A binder for a site made of exposed strands must solve two chemical problems at once: covering greasy side chains, and accommodating the charged ones beside them, which are costly to strip of water. Here that site belongs to an HPF/RaiA family ribosome-associated protein from an unclassified Acidovorax, and the binder is a nanobody. All structures, and all verdicts on binding, are computed rather than measured.

Target sequence: MEIHINMGNGMDNRESLERWADAEIRKNLSRFNEGVRRVEVHLSDVNHDRGGADDKRCVIEALVPQHAPVVATHNAPTVDEAFRGAEAKLQRALDSALGKLKDQRDRTSIRTQPELLQP

Starting nanobody: QVQLVETGGGLVQPGGSLRLSCAASGFIEGLLWIGWARQVPGKGLEWVSYILIDGVIRYQDSVKGRFTISRDNAKSTVYLQMNSLKPEDTAVYYCATLYEDVRPGRRILSWGQGTQVTVSS

Computed backbone of the complex, before any changes:
């Protein structure tokens, strides 16, 4: 699993935040190492002109072979909360994605997999 | 409930160009990404290119430098400009979008009906 951390404009303490986010991904997403090729994290400060409510955004993109791109996002007042919210959503989405792929490989059911790449 | 309509497919010679269009029904609230996948004969479905909610663009390696995805927010339309087309690009091209429903945590993947692209001499 490759891990890329990207900090957008307006982010302070970029190097320490990058190291923290990398460590969190390696710790919390390690169980997905065989199913996920790459994870990209984007942290940014958005909507700042209206008084700061939920102005940190985390977007996490996970590339899963044979699956549509898995993306999760969360906005929060702090970088830590935005990241943790997005990571929790991503874990649930990855569990669903990899579970569907395993079911398809087991050849035991009719395909009803809306997030698999099929029309 | 998002509806997607693709246009712009057709028959083209190797080295030629096509521009695919995907019209989305109105504003997509909760958008996570919008883009293109293709059904290649004998290989199944594969993603091609997409635009993330934050504007970041991704391409499959085999199309980098030849295809360009773009978005016109005023028209709720996503485009795929395909240049230097090869026979292996022959596929049914689908517009697709992933978005969160109004209920938090519920994710919806919507597909268009597809448009055929054939690259042949």

Numbering is sequential along each chain, with no antibody scheme, and residues are the binder's unless marked as the target's. Each variant is built on the incumbent, the best design so far.

Y99 in CDR3 has no steady partner, while R107 hydrogen-bonds to the backbone of target V71 and rests against target A93. Is a variant with Y99->G and R107->P predicted to bind better, worse or the same? About the same, so the starting design stays. G99 remains free and P107 still meets target A93; P104 gains target K89, while W111 leaves target L117. The hydrogen bond seems dispensable here.

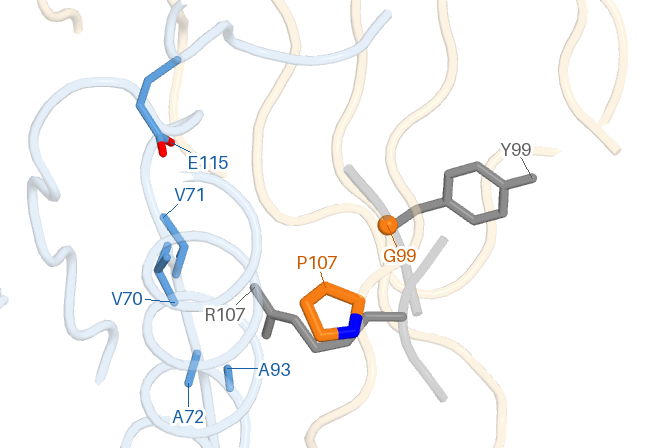
R107->P and Y99->G with target V71 and A93, showing old side chains in gray, new ones in orange and target residues in blue. The close-ups each come from a single predicted structure, whose polar contacts are dashed; some don't hold up in repeat predictions, and the text doesn't count them.

W33 in CDR1 covers target P69 and V71 and hydrogen-bonds to that proline's backbone, while L52 in CDR2 lies against target E61 and V71. Is combining W33->F, L52->D and R107->L harmful or helpful? Very harmful, the prediction says, and no reliable pose emerges. Phenylalanine cannot donate tryptophan's hydrogen bond, and aspartate would face an acid, but no substitution can be blamed alone.

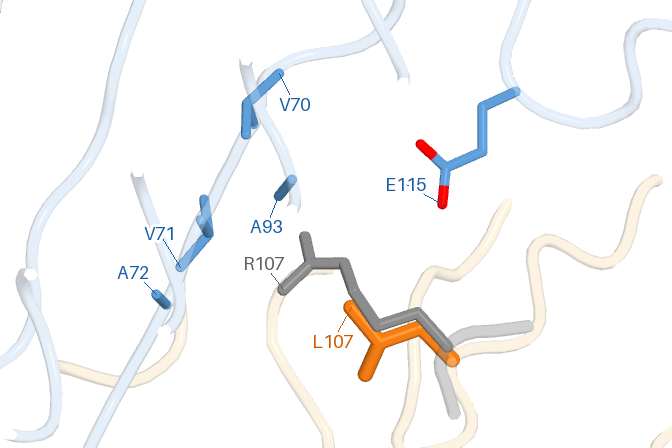
R107->L on the incumbent's pose, near target V71 and A93.

L98 in CDR3 only grazes target P69, V71 and E115. With L98->R, plus R107->K beside target A93, is the modelled binding tighter or looser? Much looser, with no dependable placement. Since lysine preserves the charge at 107, a new charge near nonpolar residues at 98 is a reasonable, unproven suspect.

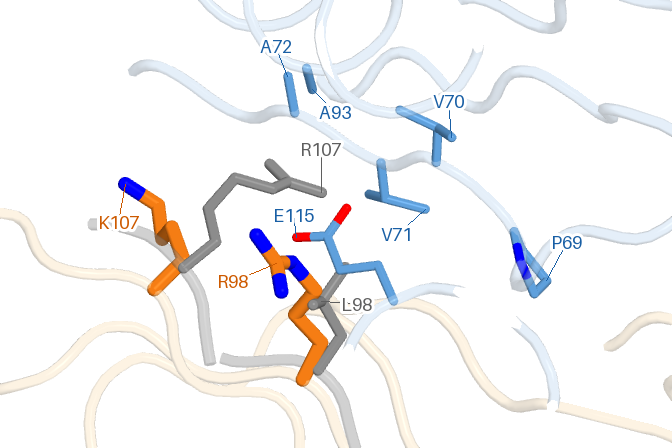
R107->K and L98->R on the incumbent's pose, near target P69, V71 and A93.

Is L52->E alone, replacing the leucine against target E61 and V71, worse for predicted binding? Yes, far worse, and the pose becomes uncertain. Glutamate probably gives up nonpolar packing while pressing a negative charge toward target E61, as the earlier aspartate may have done.

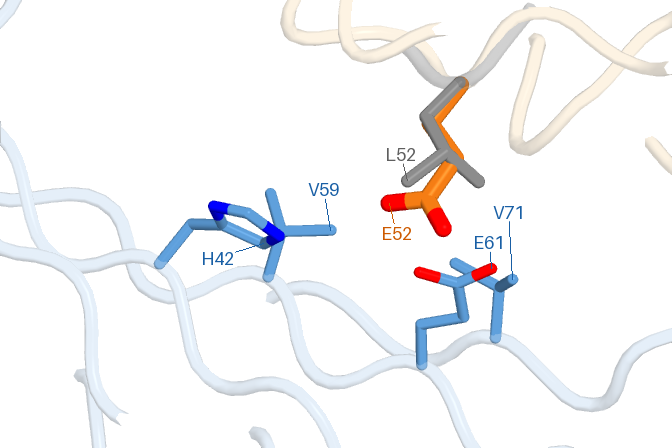
L52->E on the incumbent's pose, near target E61 and V71.

Consider I53->T and R107->L, which replace an isoleucine touching target V59 and the arginine bonded to target V71. Do they raise, lower or preserve predicted binding? They lower it sharply, leaving no trustworthy pose. Because proline was tolerated at 107, the missing hydrogen bond is a poor explanation; threonine's polarity or leucine's shape may matter more.

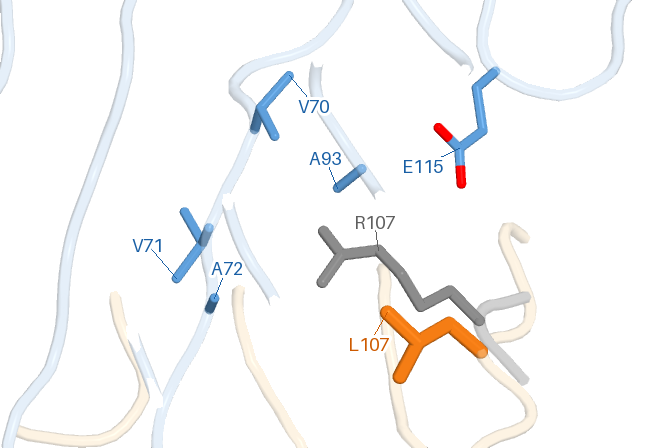
R107->L on the incumbent's pose, beside target V71 and A93.

L32 in CDR1 contacts target V71, and R58 forms salt bridges with target E40 and E61. Would a variant with L32->Q and R58->H outcompete the incumbent? No, it is predicted to lose badly, and it cannot be placed with confidence. Glutamine makes a greasy contact polar, and mostly neutral histidine is a weak partner for acids, so either could be responsible.

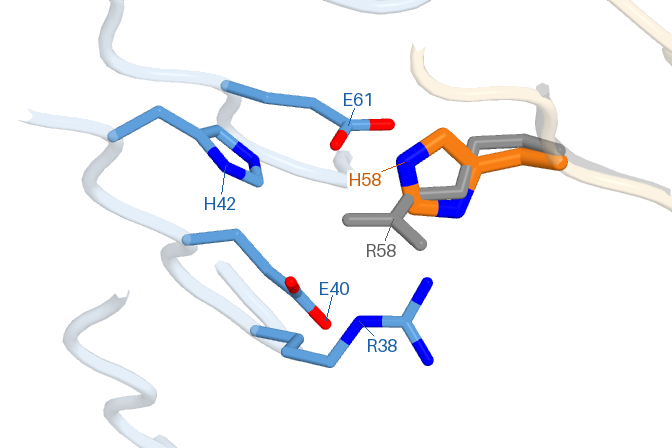
R58->H on the incumbent's pose, near target E40 and E61.

D54 in CDR2 sits against target V59. How does pairing D54->I with R107->P, which removes the bond to target V71, compare with the incumbent? It is predicted to bind far better, and both substitutions are carried forward. I54 reaches target H42, R57 and V59, while P107 has no steady contact. I53 slips off target V59, and Y50 and R58 lose their packing against target E61. A nonpolar side chain plausibly suits the valine better than aspartate does, although this variant does not separate the substitutions.

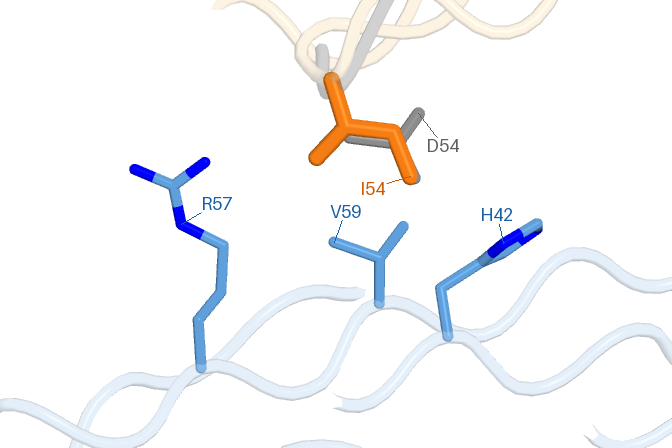
D54->I with target H42, R57 and V59.

I53 now lacks a steady partner. Is I53->F harmful or helpful? Helpful, by prediction, and this variant becomes the incumbent. F53 spreads over target R57, V59 and T73, and L109 picks up target A68. The broad ring probably spans surface that isoleucine cannot reach.

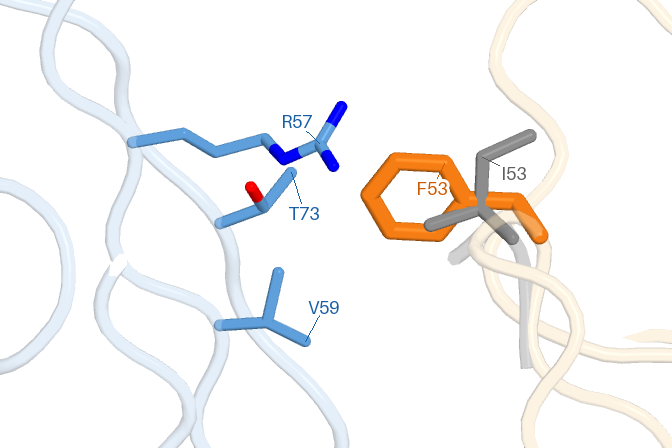
I53->F with target R57, V59 and T73.

I54 now touches target H42 and V59, P104 meets target K89, and P107 brushes target A93. Do I54->D, P104->L and P107->L make a tighter or a looser binder? A much looser one in the model, without a credible pose. Restoring the acid may spoil the CDR2 packing, and removing the prolines may make CDR3 floppier.

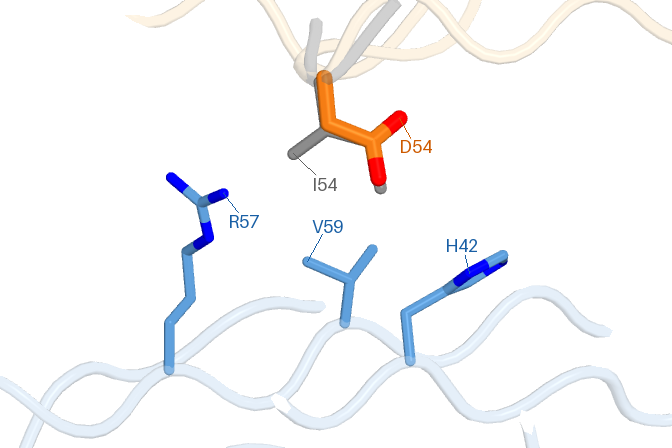
I54->D on the incumbent's pose, near target H42, R57 and V59.

F53 and I54 share target V59, while G105 skims target K89, R92 and A93. Is a variant with F53->V, I54->D and G105->Y expected to bind worse? Yes, far worse. V53 loses target R57 and D54 loses target H42. Y105 gains target K89 and R58 hydrogen-bonds to target H42, but these gains apparently cannot offset the thinner packing at 53 and 54.

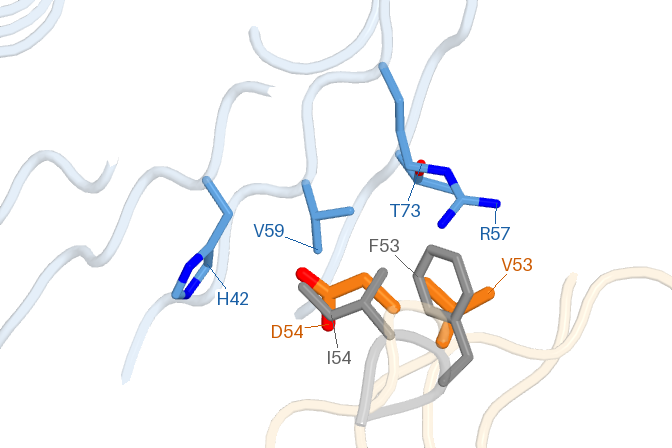
F53->V and I54->D with target H42, R57, V59 and T73.

Consider E100->S, at a CDR3 glutamate that forms a salt bridge with target K89. Does it raise, lower or preserve computed affinity? It lowers it. Serine, short and uncharged, finds no lasting contact, which suggests that the charge pair contributes.

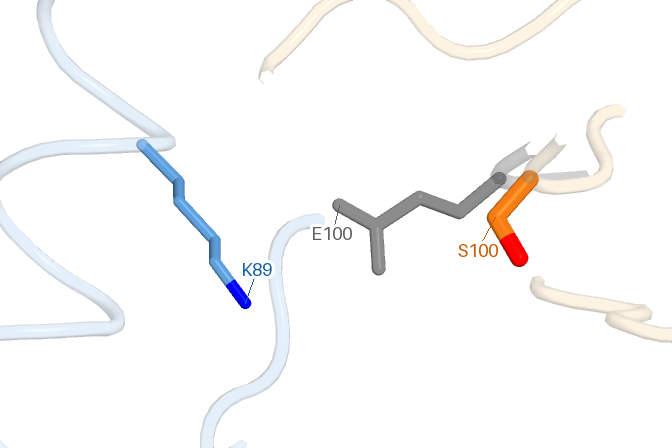
E100->S with target K89.

F53 covers target R57, V59 and T73, V56 meets target H42, and L98 now rests on target V71. Would a variant with F53->L, V56->I and L98->D outcompete the incumbent? No, it is expected to lose. The pose shifts: L53 misses target R57, I56 hardly reaches target H42, and D98 merely grazes target P69. Weaker packing at any of these positions could account for it.

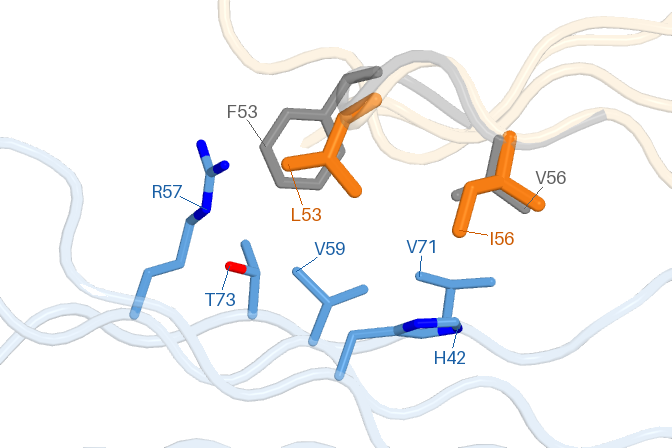
F53->L and V56->I with target H42, R57, V59 and T73.

Is L98->M, replacing that same leucine on target V71, better, worse or the same for predicted binding? About the same, so the incumbent stays. Methionine settles against target V70 instead, seemingly trading one nonpolar contact for another.

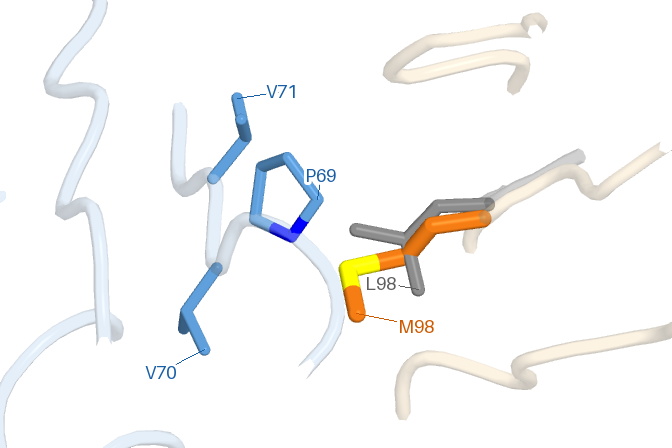
L98->M with target P69, V70 and V71.

L98, P104 and L109 touch target V71, K89 and A68, respectively. Is combining L98->M, P104->L and L109->I harmful or helpful? Helpful, as computed, and all three enter the incumbent. In a shifted pose, M98 spans target V70 and V71, I109 meets target P119, and L104 has no steady partner. L45 gains target H67, W111 gains target A68, and R58 hydrogen-bonds to target H42. Since methionine alone was neutral, the benefit probably requires at least one of the other substitutions, perhaps by reseating the binder.

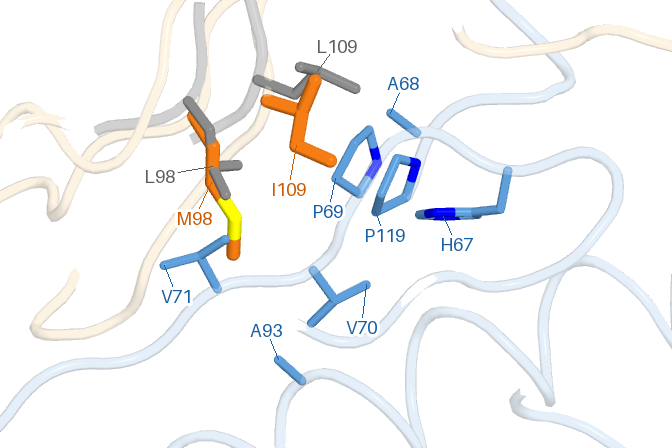
L109->I and L98->M with target A68, V70, V71 and P119.

F53 and I54 cover the patch around target V59, and I109 leans on target P119. With F53->Y, I54->P and I109->L, is predicted binding tighter or looser? Much looser. The pose moves, Y53 keeps only target R57, P54 has no steady contact, and L109 returns to target A68. V56 also leaves target H42. The added hydroxyl or proline's constrained backbone may disrupt CDR2, though position 109 could contribute too.

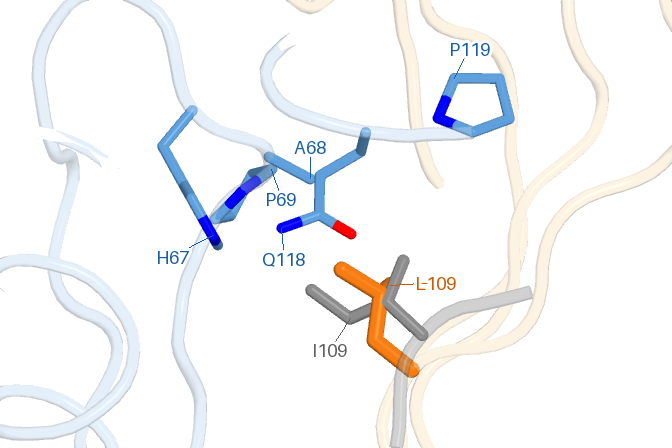
I109->L with target A68 and P119.

I54 contacts target H42 and V59, while R58 pairs with target E40 and E61 and hydrogen-bonds to target H42. Is a variant with I54->V and R58->K worse at binding? Yes, it is predicted to be worse. V54 only brushes target R57 and V59. K58 keeps the salt bridges but loses the hydrogen bond and sits near the like charge of target R38. Even conservative substitutions may sacrifice useful reach or bonding geometry.

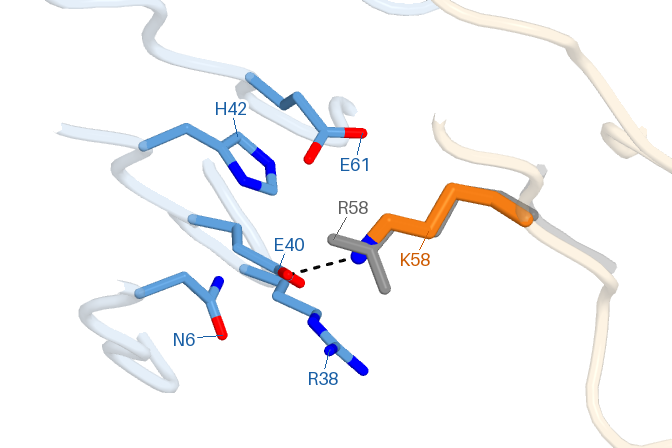
R58->K with target R38, E40, H42 and E61.

The best design overall carries I53->F, D54->I, L98->M, P104->L, R107->P and L109->I. It is predicted to bind far better than the start, with a confidently modelled interface.

Final sequence: QVQLVETGGGLVQPGGSLRLSCAASGFIEGLLWIGWARQVPGKGLEWVSYILFIGVIRYQDSVKGRFTISRDNAKSTVYLQMNSLKPEDTAVYYCATMYEDVRLGRPIISWGQGTQVTVSS

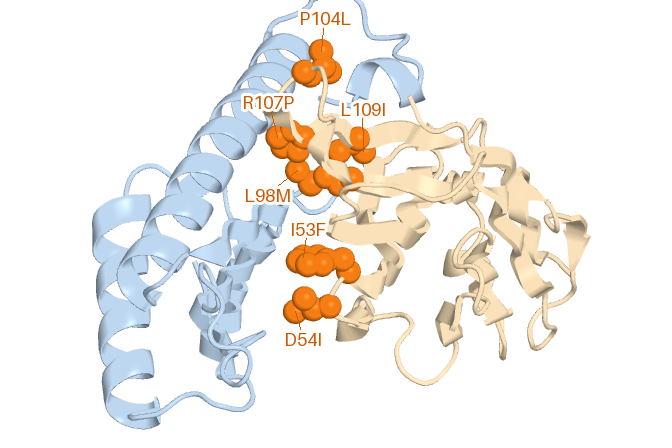
The whole final complex, with the target pale blue, the binder pale orange and the side chains that differ from the start as orange spheres.

The predictions favor a binder that lays nonpolar side chains across this target's strands: leucine at 52 against target V71, phenylalanine at 53 over target R57, V59 and T73, and isoleucine at 54 on target H42 and V59. L32, W33 and a leucine or methionine at 98 cover the stretch from target P69 to V71. Charge is favored where it has a partner, with arginine at 58 facing target E40 and E61, and glutamate at 100 facing target K89. Proline at 107 and isoleucine at 109 belong to favored combinations, though their separate contributions are unknown.

The predictions disfavor an acid at 52 and the loss of the acid at 100. With less certainty, because those substitutions came in groups, they also disfavor charge at 54 or 98, smaller or more polar side chains at 53 and 54, and replacing the arginine at 58.